The target was the type IV pilus biogenesis/stability protein PilW from Rhodocyclales.

Target sequence: MRPIGWSSAGQNTSNPASQGCERGGGVTRIITSVFLVGLLAACTTTTNLAGVPEQKPVSKAPPESRARVHTELAALYYQQASFKTALAEIDAALRVDAAYAPAYDMRGLVYMQLGERVLASDSFRKAIDLTPNDPDVRNNYGWFLCTTGQPQAGLAQLELAWKNPLYDTPGRALANASRCADEAGDRAQAKILRERAAAYGETWNEPRTPENLLRPDNNSPK

Starting minibinder sequence: MEESKEEARKEFKEFLKNNSDTASELAKLLFYLRDKYGPLDQEFVDSVIDEWVEKLEKRKKKK

Backbone model:
């Protein structure tokens, strides 16, 4: 019965740590040197801790665009099995935007191919922490679990992917799930999932890079 | 190797004239340039990406 933080808004007692949120702490964040922060408000994120200054303005758009190019480049090297070079580009992406979830997803795929199961799992989980509802990540993580001896957990992740109404290609997750169920020995489920995937025109395929990367331009004039 | 960088940059400048907005097309160009001209260092890659981002921002402002 230990409601921490979330449940006891304003209950603050006895807690050297629970008082982290006084303006204290984060003085270094005072970019205020230039900033007039209208309300200098009370509790701003402090810089020291997680390097979490989210006050960087609109200029965030360029970091994400740059991280995307590096991540797409990593995907190209991944397709050539140039995994060391792919990792270097992923590192470059994360140096520019440490919160760019597709880079972590790509890193999971690379480590999966290298047989680095712990690093792959850590990478996929990080992508999920950043974008919990991204069906491309759920699809990739699900397949990773299936191929590493956790087929039921893998199927659960794949289901989160194909049930997401914003997923453009649920047939891919269904095809992966069909293969996952088949390798787990559940042939009835595998048959049902395969038929559902086929309704989208999909058959089983090796996991792909995130849907937004390396796609042929869907509107290429051709 | 400075000649290779100059030639790669010329191809990048031509790419910019096509006004491509997609990260995927730029990534494919960089992949191609590294294969064609040998090892282009990370500084070259970063500078190309930075210039492309800057051009995208200017184009959005001109709307």
């Amino acid at each position: 019965m230990r409601p921490i933080g979330w449940s006891s808004a304003g209950q603050n007692t006895s807690n050297p740590a629970s008082q982290g949120c006084e303006r204290g702490g984060g003085v270094t964040r005072i970019i205020t040197s230039v900033f007039l922060v209208g309300l200098l408000a009370a509790c701003t994120t402090t810089t020291n801790l997680a390097g979490v200054p989210e006050q960087k303005p609109v200029s965030k758009a360029p970091p994400e665009s740059r991280a995307r190019v590096h991540t797409e480049l990593a995907a190209l090297y991944y397709q050539q099995a140039s995994f060391k070079t792919a990792l270097a580009e992923i590192d470059a992406a994360l140096r520019v935007d440490a919160a760019y979830a597709p880079a972590y997803d790509m890193r999971g795929l690379v480590y999966m191919q290298l047989g680095e199961r712990v690093l792959a799992s850590d990478s996929f989980r990080k992508a999920i922490d950043l974008t919990p509802n991204d069906p491309d990540v759920r699809n990739n993580y699900g397949w990773f679990l299936c191929t590493t001896g956790q087929p039921q957990a893998g199927l659960a992740q794949l289901e989160l992917a194909w049930k997401n109404p914003l997923y453009d290609t649920p047939g891919r997750a269904l095809a992966n799930a069909s293969r996952c169920a088949d390798e787990a020995g559940d042939r009835a489920q595998a048959k049902i999932l395969r038929e559902r995937a086929a309704a989208y025109g999909e058959t089983w395929n090796e996991p792909r890079t995130p849907e937004n990367l390396l796609r042929p331009d869907n509107n290429s004039p051709k | 190797m400075e000649e290779s960088k100059e030639e790669a940059r010329k191809e990048f400048k031509e790419f910019l004239k096509n006004n491509s907005d997609t990260a995927s097309e730029l990534a494919k160009l960089l992949f191609y340039l590294r294969d064609k001209y040998g090892p282009l260092d990370q500084e070259f890659v970063d500078s190309v990406i930075d210039e492309w981002v800057e051009k995208l921002e200017k184009r959005k402002k001109k709307k």

All structures and binding effects described here were computed predictions, and none was measured experimentally.

The first variant combined Leu26Ser, Lys28Phe, Phe31Ile and Val45Glu. On the binder's second helix, Leu26 had packed against target Val69, and Phe31 against target Leu73, Leu76, Tyr77 and Gln80; the other two positions were marginal. Per the model, these mutations severely impaired recognition. No reliable pose emerged, possibly because two hydrophobic contacts were weakened together. The starting design remained the reference, the best design so far.

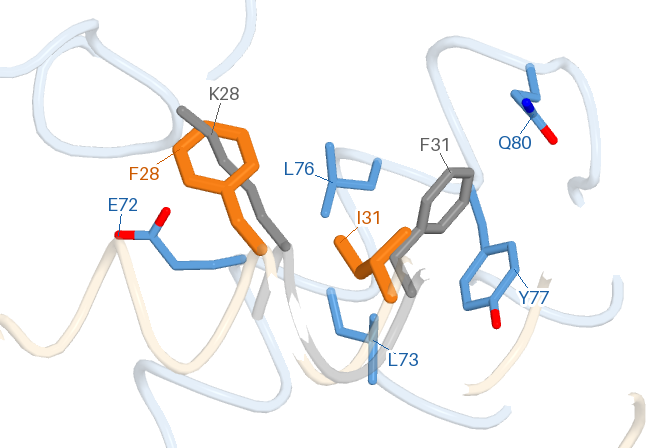
Phe31Ile and Lys28Phe near target Leu73, Leu76 and Tyr77, with old side chains gray, new ones orange and target residues blue. In every panel, a dashed line is a polar contact in that particular model; the text follows the consensus of the predictions, so the two can differ.

Ser24Asn, Glu25Phe, Leu26Glu and Lys28Ala again replaced the leucine on target Val69, along with three neighbors that made little or no contact. Of the two designs, the reference was predicted to be much the better binder. The variant could not be placed confidently; a carboxylate probably suited the nonpolar valine poorly.

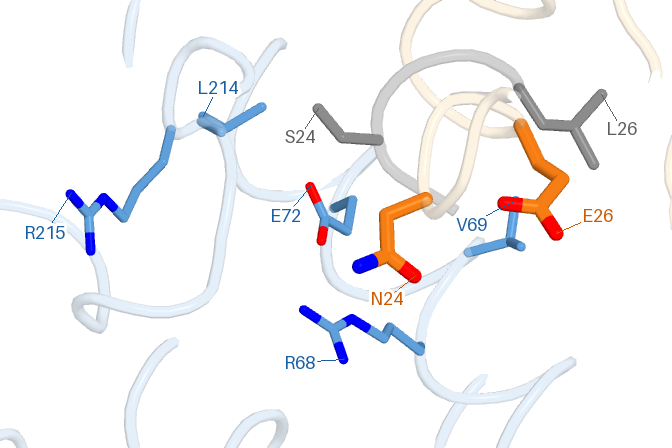
Ser24Asn and Leu26Glu near target Arg68, Val69 and Glu72.

Ser24Asp, Lys28Arg and Arg34Leu altered two peripheral residues and the arginine that formed a salt bridge with target Glu89. Following these mutations, the modelled complex was far less stable and had no dependable pose. Leucine could not pair with Glu89, and the new aspartate may have repelled target Glu72.

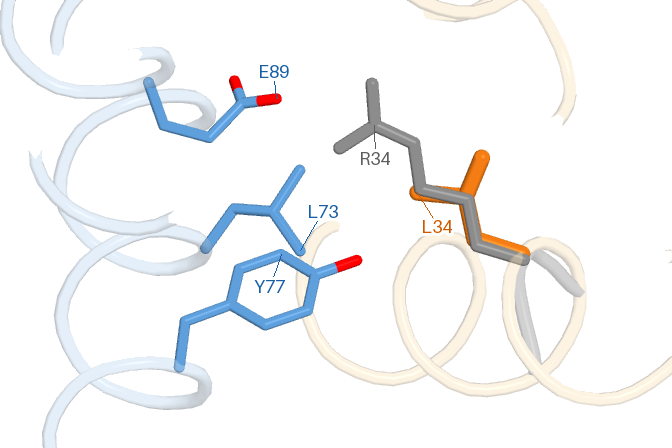
Arg34Leu near target Leu73, Tyr77 and Glu89.

The next variant carried Ala23Gln, Leu30Ile, Gln42Glu and Val53Ala. Ala23 had contacted target Arg68 and Val69, Leu30 target Leu73, and third-helix Val53 target Pro62 and Arg66, while Gln42 only grazed the surface. The predicted change was about neutral, and the reference was kept. In a shifted pose, binder Glu42 and Asp46 paired with target Arg95 and Arg66, respectively, perhaps offsetting lost packing, including that of binder Trp52 on target Val69.

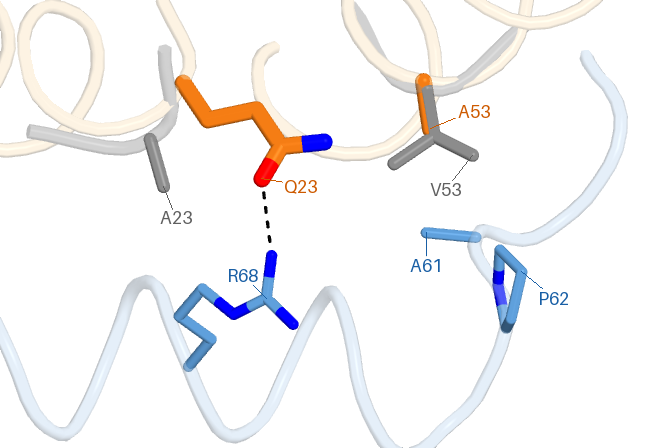
Ala23Gln and Val53Ala near target Ala61, Pro62 and Arg68.

Ser24Arg, Leu30Ile and Val53Leu changed a serine that skimmed target Glu72, together with the same two packing residues. This binder was predicted to bind more tightly and became the reference, carrying all three mutations forward. The pose shifted: Arg24 lay against target Glu72, Ile30 retained target Leu73, and Leu53 moved to target Ser65. A long cationic side chain beside a glutamate plausibly helped, although its contribution was not isolated.

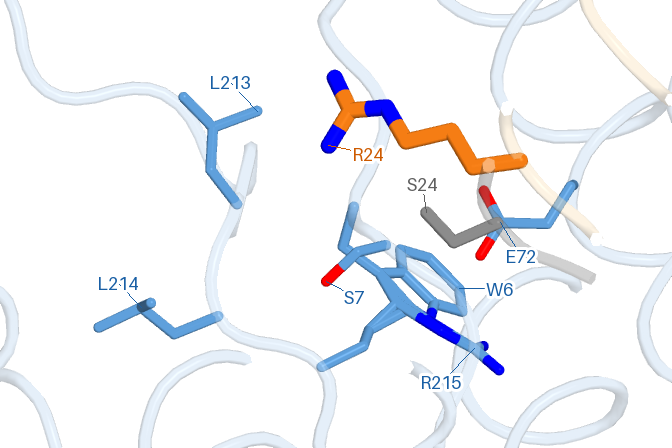
Ser24Arg near target Glu72, Leu213 and Leu214.

Ala23Leu, Ala27Gly, Arg34Asn and Val45Ala affected the alanine on target Arg68 and Val69, the alanine on target Glu72 and Leu73, the bridge to target Glu89 and a noncontacting valine. The model indicated greatly impaired recognition, without a credible pose. Asparagine lacked arginine's charge and reach, and glycine may have destabilized the helix.

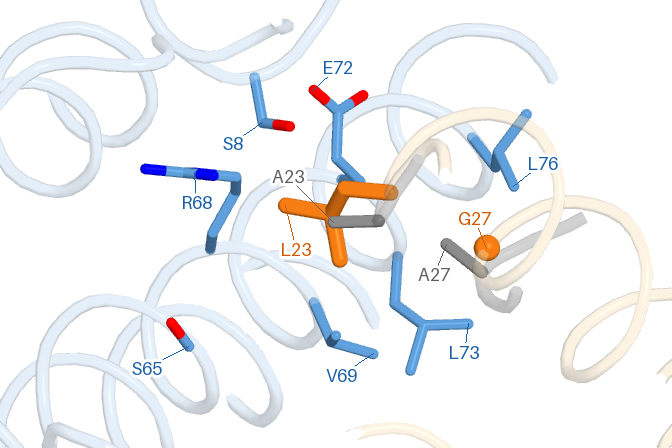
Ala23Leu and Ala27Gly near target Arg68, Val69, Glu72 and Leu73.

In the variant with Arg24Val, Ala27Val and Gln42Ser, the first two original residues had rested on target Glu72, and the third had brushed target His70. The reference was by far the better predicted binder. Val27 also reached target Leu76, but Val24 made little contact, and binder Ala23 and Trp52 left target Val69. Branched bulk at position 27 may have displaced the helix.

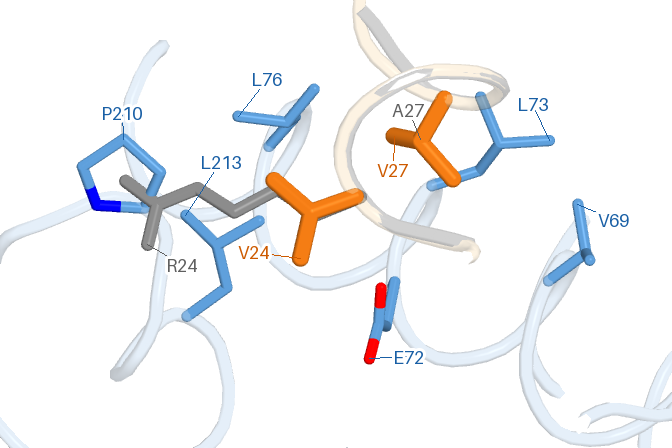
Ala27Val and Arg24Val near target Glu72, Leu73 and Leu76.

Asp21Thr, Ala23Arg, Phe31Tyr and Arg34Tyr replaced a noncontacting loop residue and side chains that engaged target Arg68 and Val69, the Leu76 patch and Glu89. The computed complex was much less stable, with an uncertain pose. Loss of the salt bridge and a positive charge beside target Arg68 were both plausible causes.

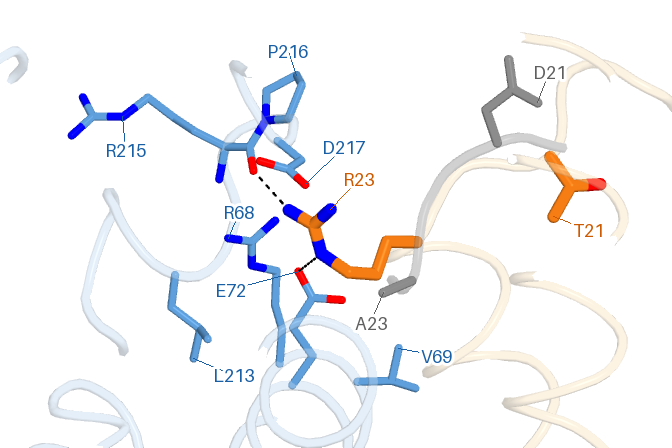
Ala23Arg and Asp21Thr near target Arg68, Val69 and Glu72.

Asp21Asn, Ala27Gln and Phe31Leu involved the same loop position, the alanine on target Glu72 and Leu73, and the ring on target Leu76, Tyr77 and Gln80. The prediction was essentially neutral, so the reference stood. The binder docked differently, with Gln27 covering target Leu73, Leu76 and Tyr77 and hydrogen bonding to target Gln80. It apparently took over the ring's role, as Leu31 retained only target Tyr77.

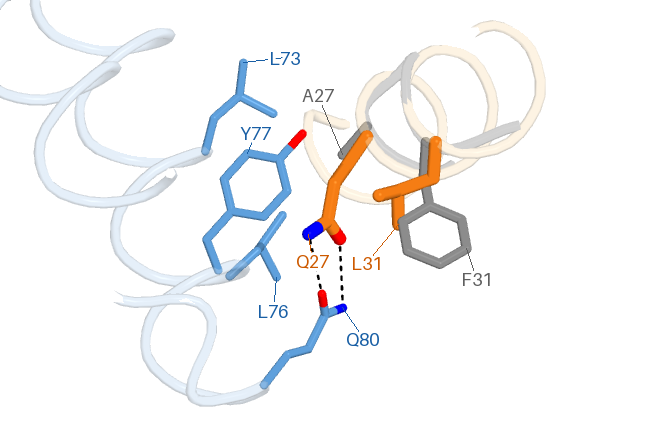
Ala27Gln and Phe31Leu near target Leu73, Leu76, Tyr77 and Gln80.

Arg24Tyr, Ala27Leu, Phe31Tyr and Arg34Met spanned the second helix's contacts from target Glu72 through Leu76 to Glu89. This variant was expected to bind far less tightly, and no convincing pose was found. Both arginines facing target glutamates were gone, which probably cost electrostatic attraction.

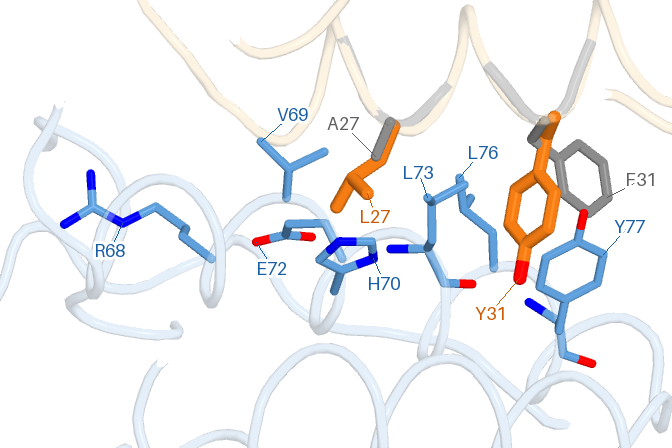
Phe31Tyr and Ala27Leu near target Glu72, Leu73, Leu76 and Tyr77.

Ala23Met, Arg34Ile and Asp50Ser changed the alanine on target Arg68 and Val69 and the salt bridges to target Glu89 and Arg66. Per the model, recognition was heavily impaired. Met23 packed on target Val69 and Glu72, and Ser50 hydrogen bonded to the backbone of target Ala61, but binder Arg24, Leu26 and Ala27 lost packing as the pose shifted. The new contacts seemingly could not replace two ion pairs.

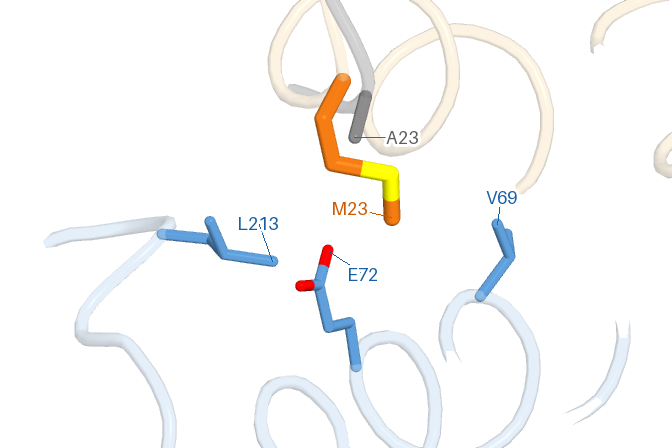
Ala23Met near target Val69, Glu72 and Leu213.

Leu26Val, Lys28Leu and Leu53Phe replaced residues lying on target Val69, Leu76 and Ser65, respectively. Neither design was predicted to be clearly the better binder, and the reference was retained. Val26 and Leu28 kept their partners, while Phe53 settled on target Lys60, Ala61 and Pro62 in a shifted pose. Nonpolar replacements appeared acceptable at these sites.

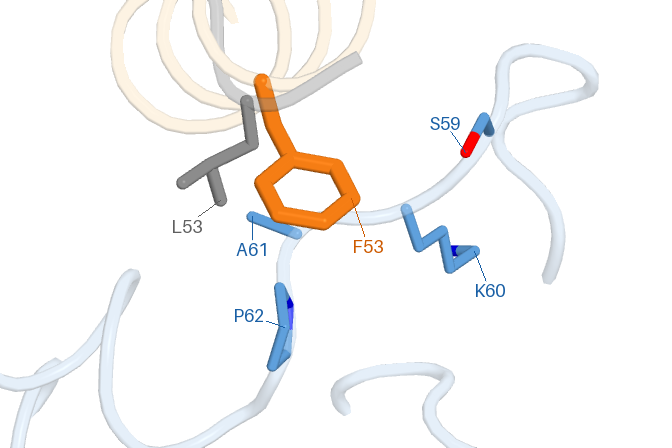
Leu53Phe near target Lys60, Ala61 and Pro62.

Lys28Glu, Ile30Leu and Arg34Tyr altered contacts with target Leu76, Leu73 and Glu89. The predicted complex was far less stable and lacked a trustworthy pose. Because leucine at position 30 had supported a pose in the starting design, the two lost positive charges were likelier causes.

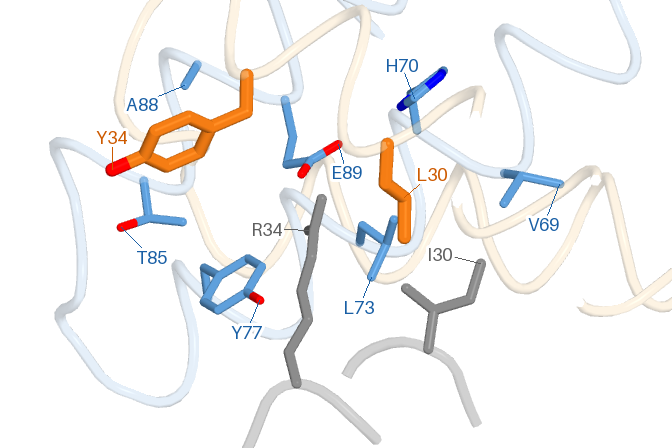
Arg34Tyr and Ile30Leu near target Leu73, Tyr77 and Glu89.

Phe31Lys, Trp52Phe, Arg59Ile and Lys60Arg changed the aromatics on the target's Leu76 patch and Val69, plus two noncontacting residues. The result was a much worse predicted binder. In a different pose, Lys31 lay along target Leu76 and Tyr77 and hydrogen bonded to target Gln80, whereas Phe52 made no lasting contact. Reduced aromatic coverage may have been responsible.

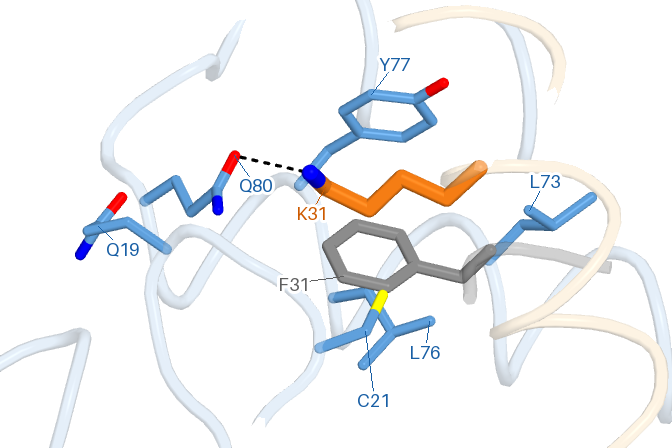
Phe31Lys near target Leu76, Tyr77 and Gln80.

The following variant combined Lys5Tyr, Leu26Gly, Lys28Glu and Asp46Glu. Lys5 had made no stable contact, Leu26 and Lys28 had touched target Val69 and Leu76, and third-helix Asp46 had paired with target Arg66. The variant was predicted to bind less tightly than the reference. Glu46 kept its bridge and added a hydrogen bond to target His70, and Glu28 still touched target Leu76. Gly26, however, lost target Val69, which may have outweighed any gain.

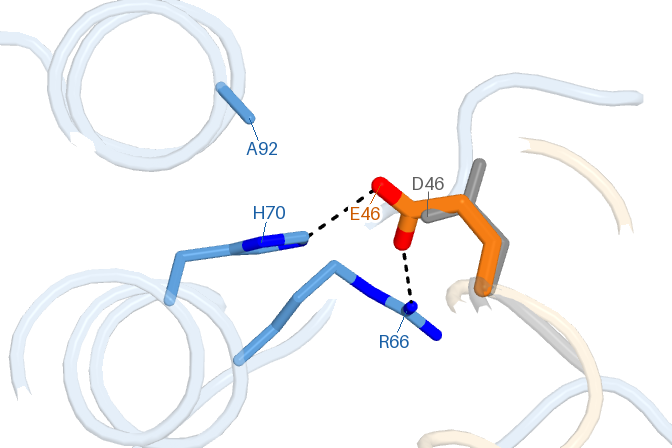
Asp46Glu near target Arg66, His70 and Ala92.

Asp21Gln, Phe31Tyr, Ile49Ala and Leu53Met involved the loop, the ring on the target's Leu76 patch, the isoleucine on target Arg66 and Val69, and the leucine on target Ser65. The model left recognition roughly intact, and the reference was unchanged. Tyr31 additionally reached target Leu73, and Met53 spanned target Glu64 to Arg66, perhaps compensating for the slight contact of Ala49. Tyr31 alone was therefore unlikely to explain the earlier losses, in which Arg34 had also been replaced.

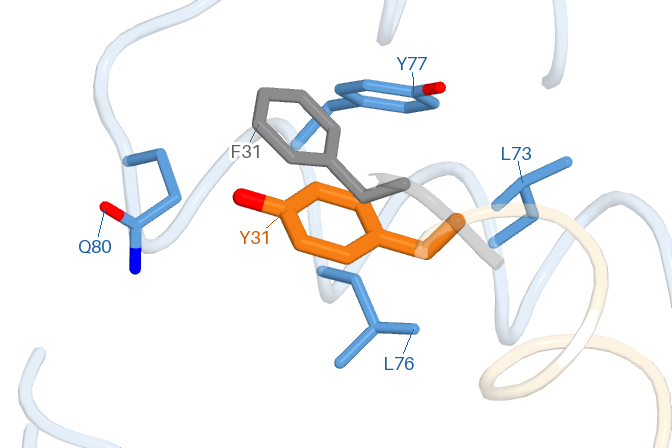
Phe31Tyr near target Leu73, Leu76, Tyr77 and Gln80.

Ala27Pro, Ile30Leu, Ile49Ala and Leu53Gln altered the second helix's packing on target Glu72 and Leu73 and the third's on target Ser65, Arg66 and Val69. The reference was much the stronger predicted binder, and the variant's placement was unresolved. Proline, which lacks a backbone hydrogen-bond donor, probably distorted the second helix.

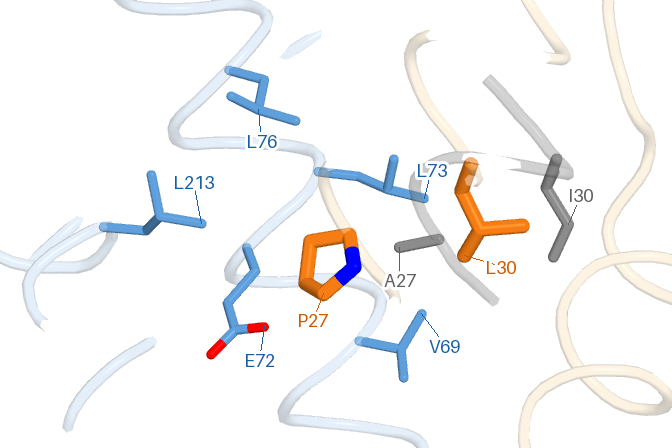
Ala27Pro and Ile30Leu near target Val69, Glu72 and Leu73.

Met1Ser, Asn18Gln, Pro39Gly and Asp46Glu changed three noncontacting residues and the aspartate paired with target Arg66. The modelled complex was more stable, and all four mutations were retained. Glu46 again engaged both target Arg66 and His70, this time with binder Leu26 preserved. Binder Ile49 regained target His70, and binder Arg24 hydrogen bonded to the backbone of target Leu214. Glutamate's extra reach was a plausible cause, although indirect effects of the other mutations could not be excluded.

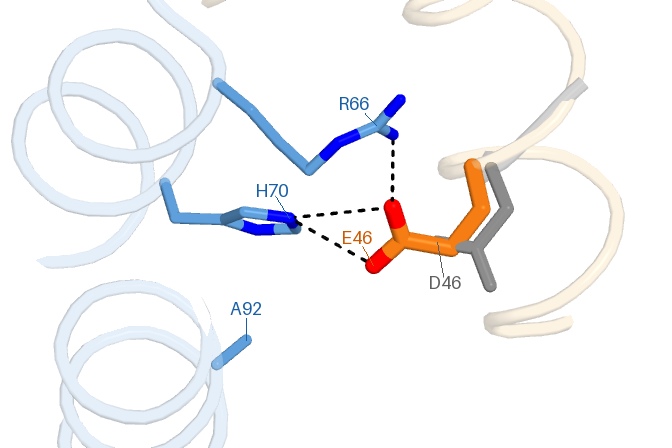
Asp46Glu beside target Arg66, His70 and Ala92.

This variant was the best overall, with a confidently modelled interface and better predicted binding than the start. It carried Met1Ser, Asn18Gln, Ser24Arg, Leu30Ile, Pro39Gly, Asp46Glu and Val53Leu.

Final sequence: SEESKEEARKEFKEFLKQNSDTARELAKLIFYLRDKYGGLDQEFVESVIDEWLEKLEKRKKKK

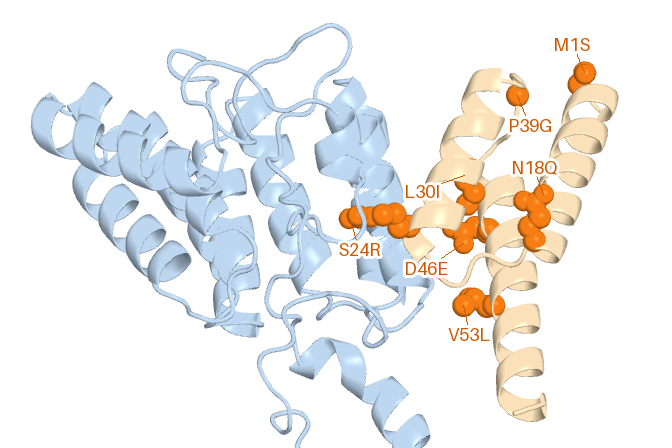
The final complex, with the target pale blue, the binder pale orange and side chains differing from the start as orange spheres.

The predictions favored a nonpolar center flanked by complementary charges, although no mutation was tested alone. Binder Leu26, Ile49 and Trp52 covered target Val69, Ile30 covered target Leu73, and Phe31, or tyrosine in its place, covered target Leu76, Tyr77 and Gln80. Small alanines suited binder positions 23 and 27, with glutamine tolerated only in altered poses, while position 53 accepted several nonpolar residues. Around this center, the predictions favored binder Arg24 against target Glu72, Arg34 against target Glu89, and Glu46 and Asp50 against target Arg66, with Glu46 also reaching target His70. They argued against polar residues or glycine at binder position 26, proline or glycine at 27, and above all replacement of Arg34, since every variant lacking it was predicted to bind far worse.